User: A lone tryptophan sits on a helix at this site, in an ATP-cone domain-containing protein from the Microgenomates group. How does a 92-residue minibinder meet it?

Target: MNLQVIKRDGSIEEYSEFKIIRVMIAAGLKPDKAQSLTHLITKLLKSNSPLRVSSLEIRDKVIQELKKIDKDVVNLYSWYEKTKE

Starting binder: MNEQLKYYLDLIKNNDDEAYGELFAFAGRIISKLEKSNIFNYSSEEKEEAREILKQILKVFEKLKEKYKKKGKKLPKMYIKVIKLIKKVLKQ

The predicted pose of the binder on its target:
Amino acid sequence: MNLQVIKRDGSIEEYSEFKIIRVMIAAGLKPDKAQSLTHLITKLLKSNSPLRVSSLEIRDKVIQELKKIDKDVVNLYSWYEKTKE
Amino acid sequence: MNEQLKYYLDLIKNNDDEAYGELFAFAGRIISKLEKSNIFNYSSEEKEEAREILKQILKVFEKLKEKYKKKGKKLPKMYIKVIKLIKKVLKQ
Repeated sequence: MNLQVIKRDGSIEEYSEFKIIRVMIAAGLKPDKAQSLTHLITKLLKSNSPLRVSSLEIRDKVIQELKKIDKDVVNLYSWYEKTKE
Repeated sequence: MNEQLKYYLDLIKNNDDEAYGELFAFAGRIISKLEKSNIFNYSSEEKEEAREILKQILKVFEKLKEKYKKKGKKLPKMYIKVIKLIKKVLKQ
């Protein structure tokens, strides 16, 4: 019962908290905070759409939650997201 | 060697292609640290460590560029941009 991600090119992959956590850590968030914040984001995404989510919805939710915590981390995450364009 | 850099290099050696994007984010963090170094009074040792990290990251992205070239594929623009930015920062 895993959430599916619709990528920008239309392809589908399984939602992975590990991918989000790894990028947050790379952007400078401590591992325990990256894990807890990603768990929260996953719950929010599933409550809105329990089966499918676009990669853009994930990006927007991650940015929204990071803005509440650390402006430098949100800037580096946004920097990372440009590699997906 | 910086422990986080070693982690990304090990992932790349084990063919984890997602690690390049994470290294890209990490590079941005190290570049930002160097750009802020005069404001935050980082020690010369901290600045030298950050510069060494960027030298190693540059080697990785240059190898990735050559890998794409050999396959006839276009390296995404943001990796070209980070290569140029690292070179600019290291000349300062």

Expert: Binder F24, M78 and V82 surround that tryptophan, target W79, while binder acids pair with target K19 and R22. Every structure and binding effect here is computed, not measured. Substitutions are always in the binder, and the partners they touch belong to the target.

User: What do Q4Y, E22W, F24M and M78Q do? Q4 hydrogen-bonds to the I25 backbone, E22 pairs with R22, and F24 and M78 pack against W79 and T83.

Expert: Together they are predicted to weaken binding greatly. No reliable pose emerges, and with both ends of the interface altered, no single substitution can be blamed.

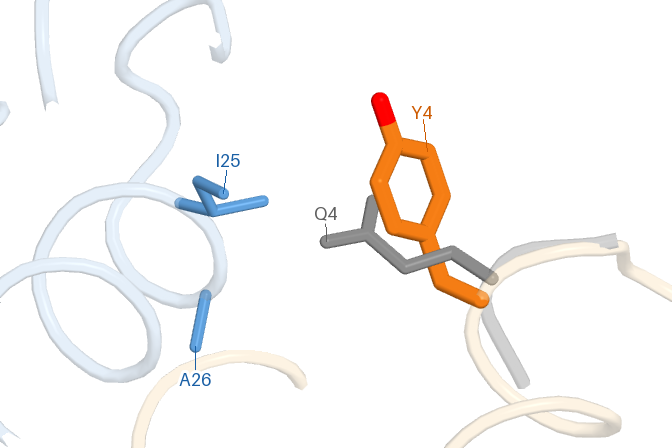
Q4Y overlaid on the earlier pose near I25 and A26, with the old side chain gray, the new orange and target residues blue. The close-ups each come from a single predicted structure, whose polar contacts are dashed; some don't hold up in repeat predictions, and the text doesn't count them.

User: And Y7F, A19N, F24Y and A25P? Y7 and A19 graze R22, F24 lies against W79, Y80 and T83, and A25 touches A26.

Expert: This variant is expected to be a much weaker binder. Its placement is uncertain; one suspect is proline, which breaks backbone hydrogen bonding within helix 2.

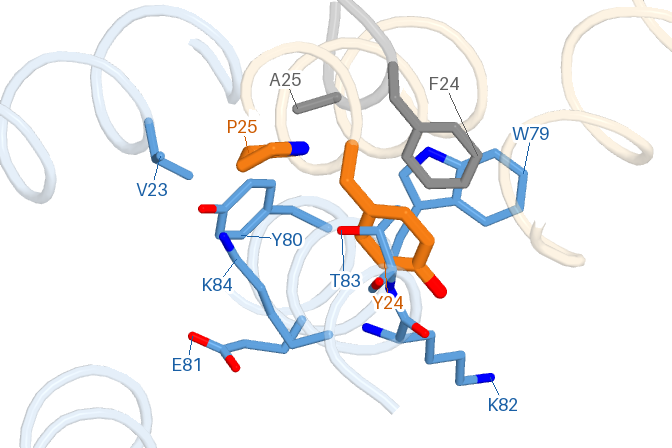
A25P and F24Y overlaid on the earlier pose near V23, W79, Y80 and T83.

User: What about K81E with V82I, in helix 4? K81 has no lasting partner, and V82 packs against W79.

Expert: The pair outperforms in silico and becomes the incumbent. I82 still meets W79, perhaps more snugly with its extra carbon, while E81 finds no steady partner. Some polar contacts elsewhere disappear, so the explanation is incomplete.

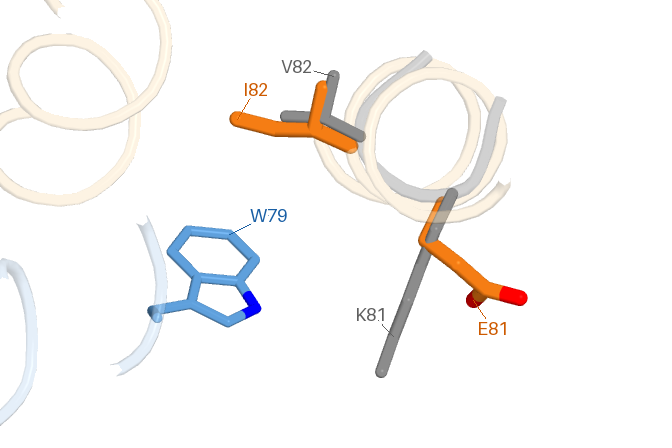
V82I and K81E beside W79.

User: How do A19E, F24V, M78E and L85M fare? A19 brushes R22, F24 and M78 flank W79, and L85 just reaches it.

Expert: The set is computed to be highly unfavorable. It yields no dependable pose. Valine may leave the aromatic patch poorly covered, though nothing isolates that effect.

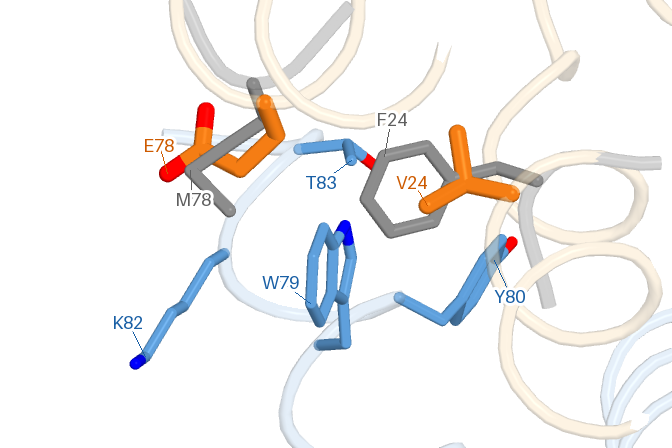
M78E and F24V with W79, Y80, K82 and T83.

User: Take E22D, A25F, P76N and M78Q. E22 contacts R22 and V23, A25 meets A26, P76 grazes T83, and M78 lies on W79, K82 and T83.

Expert: They underperform badly in silico. F25 reaches V23, A26, A27, L76 and Y80, and D22 keeps the salt bridge, but Q78 leaves W79 and binder E18 loses K19. The bulky ring may push the binder out of register.

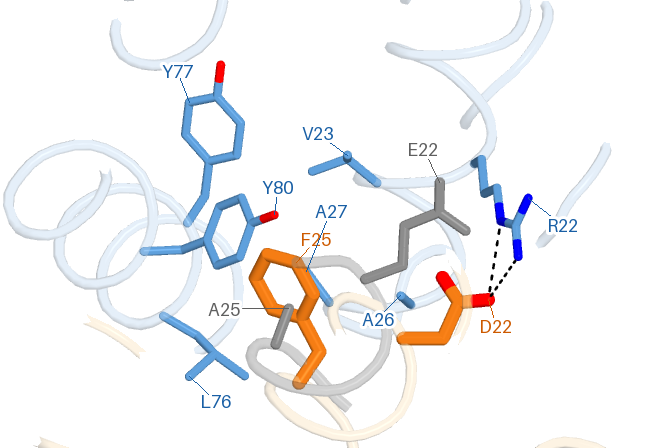
A25F and E22D among R22, V23, A26, A27, L76 and Y80.

User: And R29P alone? R29 hydrogen-bonds to the I25 backbone and rests on G28 and L76.

Expert: It is predicted to weaken binding sharply. No trustworthy pose remains. Proline cannot donate that hydrogen bond and probably distorts helix 2 as well.

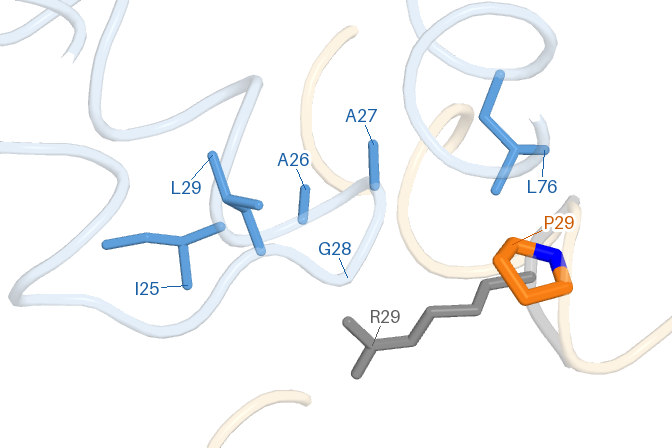
R29P overlaid on the earlier pose near I25, G28 and L76.

User: What happens with D16F and M78Q? D16, in a loop, pairs with R22, and M78 covers W79, K82 and T83.

Expert: A far weaker binder is expected. The pose is unresolved. Trading an acid for a greasy ring beside arginine could be costly, but Q78 may contribute.

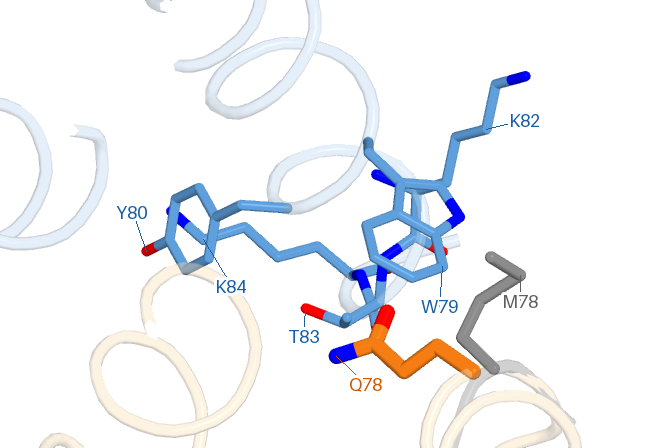
M78Q overlaid on the earlier pose near W79, K82 and T83.

User: A19 only skims R22. What does A19Y do?

Expert: It is computed to be very unfavorable. With no settled pose, crowding is only an inference, but it fits the asparagine and glutamate variants, which also enlarge this position.

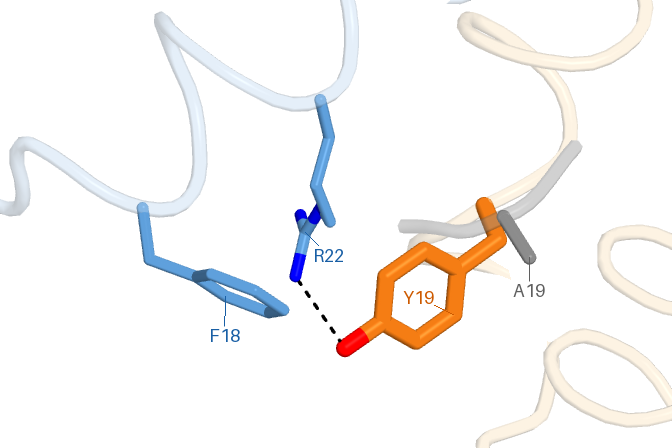
A19Y near F18 and R22.

User: How about Y7R and E18K? Y7 lightly touches R22, and E18 forms a salt bridge with K19.

Expert: This variant falls far below the incumbent in silico. It has no convincing pose, plausibly because both new positive charges face positive target residues.

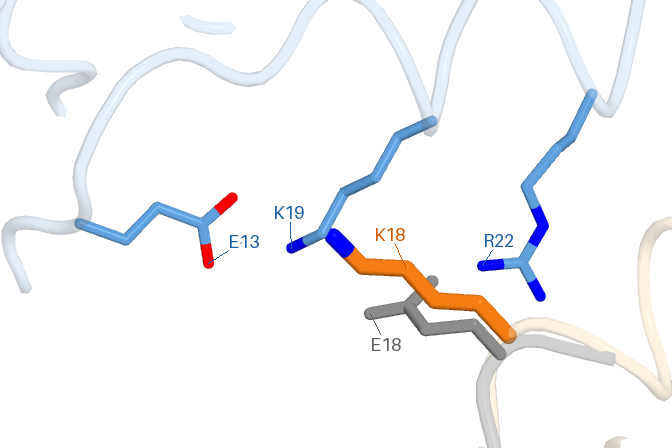
E18K overlaid on the earlier pose near E13, K19 and R22.

User: And Y8A, where the helix 1 tyrosine packs against A26?

Expert: Binding is predicted to weaken severely. The binder has no clear placement. Losing the ring may remove cover for A26 or loosen the binder's own helical packing.

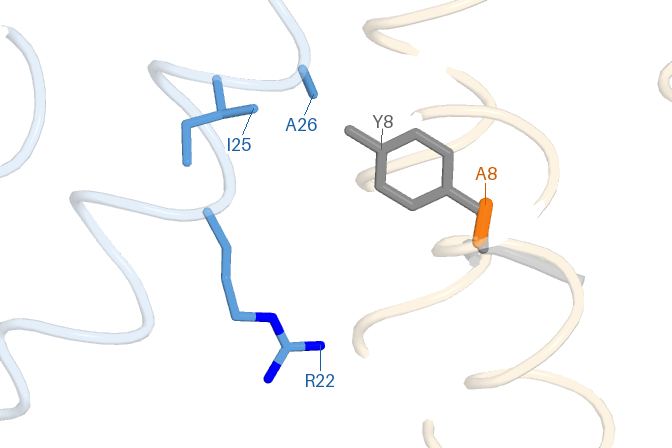
Y8A overlaid on the earlier pose near R22, I25 and A26.

User: What does M78E do by itself? The methionine contacts W79, K82 and T83.

Expert: It is predicted to strengthen binding and is carried forward. Glutamate keeps those partners, and its charge may suit nearby K82, although no salt bridge appears. Binder A25 gains A27, binder P76 settles onto T83, and binder R29 shifts its hydrogen bond from I25 to A26. The earlier loss involving M78E therefore probably reflects the accompanying substitutions.

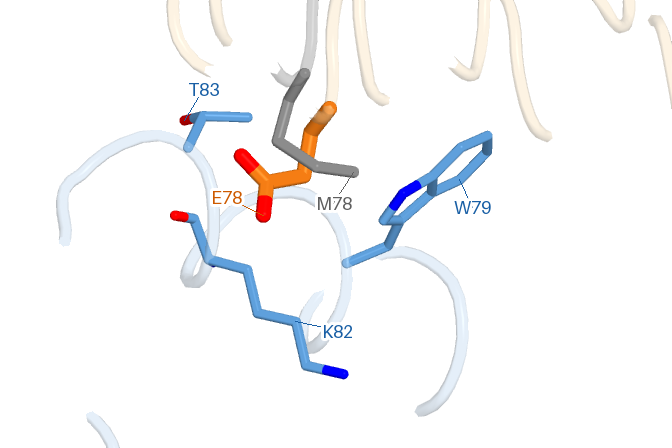
M78E against W79, K82 and T83.

User: What of Y7H with G28K? Y7 is at the edge of R22, and binder G28 grazes L76 and W79.

Expert: The combination is expected to bind far more weakly. No firm pose is found. Lysine may not fit where glycine lets the helices approach closely, but it is not tested alone.

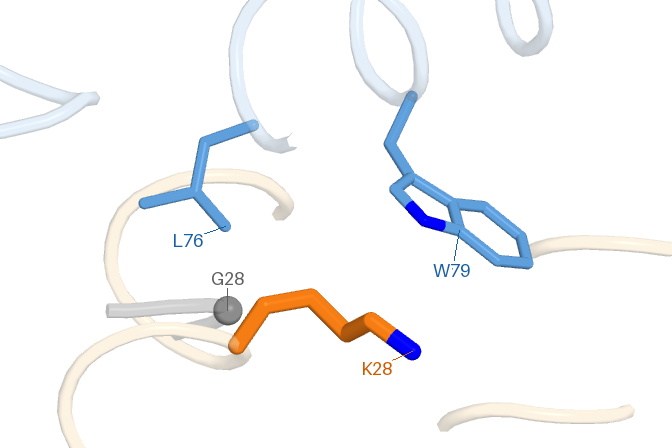
G28K facing L76 and W79.

User: And Y7F with Y79N? Y7 brushes R22, while binder Y79 packs against T83.

Expert: They underperform by a wide margin in silico. The pose is indeterminate. Asparagine may sacrifice packing against T83, though phenylalanine's share is unknown.

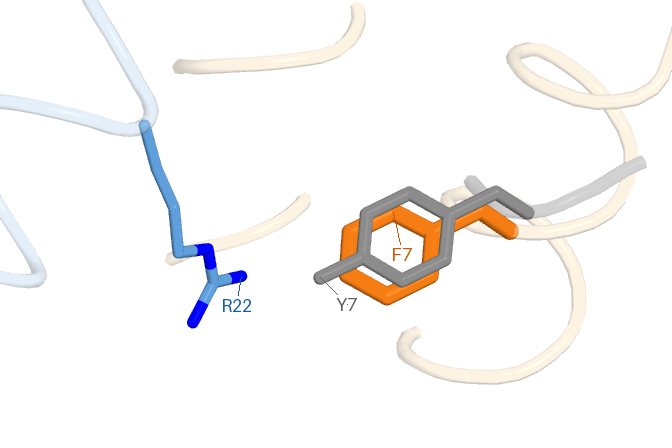
Y7F near R22.

User: Consider E18D, F24L, E35L and E81K. E18 pairs with K19, F24 covers W79, Y80 and T83, E35 has no steady partner, and E81 by now hydrogen-bonds to W79.

Expert: Predicted binding is essentially unchanged, so the incumbent stays. D18 switches to Y80 and K84, L24 keeps W79 and T83, and L35 remains unengaged. K81 only grazes W79, which now hydrogen-bonds to binder E78. Gains and losses may cancel.

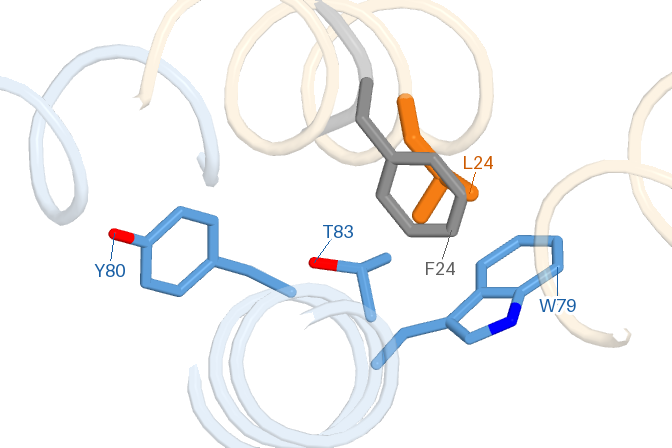
F24L with W79, Y80 and T83.

User: What about Y7E, E18D, S32L and K36R? Y7 skims R22, E18 pairs with K19, S32 has no regular contact, and K36 pairs with D72.

Expert: The set is computed to be favorable and becomes the incumbent. E7 forms a salt bridge with R22, L32 packs against D72 and L76, and D18 and R36 preserve their predecessors' pairings. Binder R29 returns to I25, while binder D16 releases R22 and binder Y8 leaves A26. Matched charge and added packing may both help, but the credit cannot be divided.

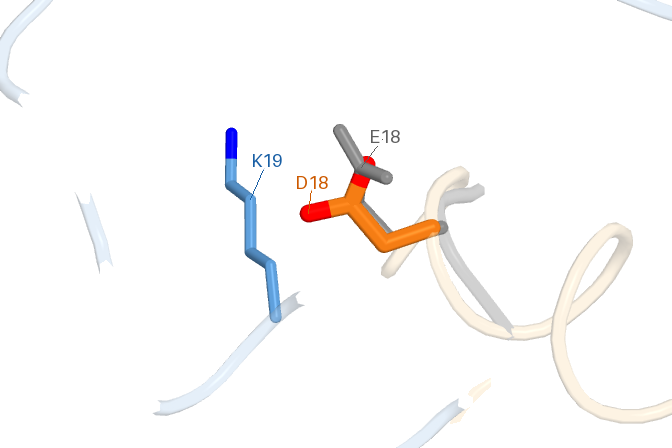
E18D beside K19.

User: And F26V? That helix 2 phenylalanine makes only glancing contact with target A26.

Expert: It is predicted to weaken binding considerably. V26 does pack against A26, but binder R29 leaves G28 and trades its I25 hydrogen bond for one to A26. The large ring may support the binder's fold; the contacts alone do not explain so large a drop.

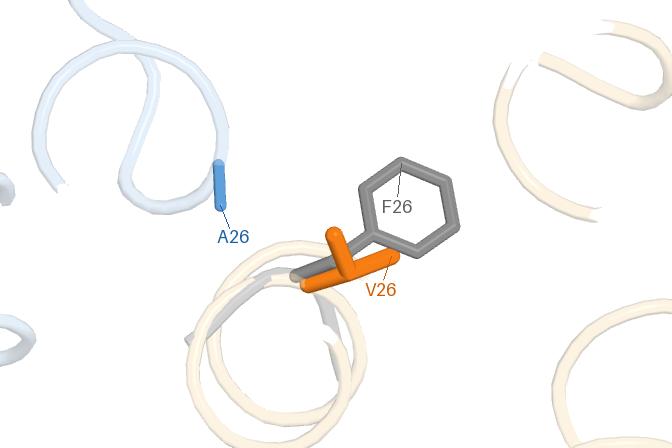
F26V next to A26.

User: Which design is best overall, and what does this target want?

Expert: The best carries Y7E, E18D, S32L, K36R, M78E, K81E and V82I. It has a confidently modelled interface and is expected to be a much stronger binder than the start.

Final binder: MNEQLKEYLDLIKNNDDDAYGELFAFAGRIILKLERSNIFNYSSEEKEEAREILKQILKVFEKLKEKYKKKGKKLPKEYIEIIKLIKKVLKQ

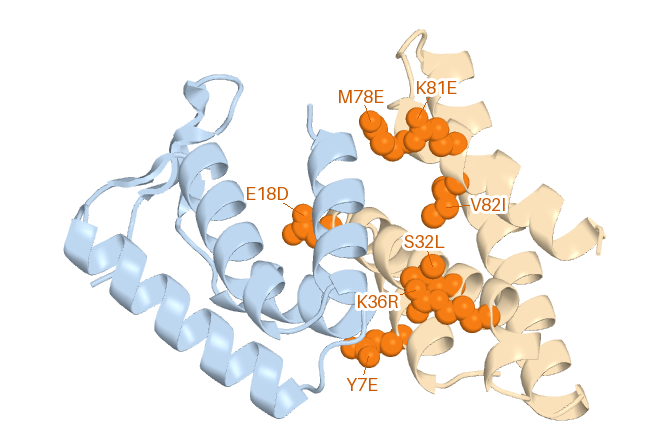
The final complex, with the target pale blue, the binder pale orange and side chains that differ from the start as orange spheres.

The predictions favor acids at binder positions 7, 18 and 22, facing target K19 and R22, and a base at 36, facing D72. Around target W79, Y80 and T83, they favor hydrophobic side chains at binder 24 and 82, tyrosine at 79, and glutamate at 78, the only improvement isolated by a single substitution. Between those regions, small binder A25 fits against target A26 and A27, binder R29 reaches the target backbone, and binder L32 covers L76.

The predictions disfavor proline at binder 29, bulk at 19, and shrinking binder Y8 or F26, even though those rings make little target contact in the best design. Less certainly, since the evidence comes from combined substitutions, they argue against large side chains at binder 25 and 28 and positive charges facing target K19 and R22.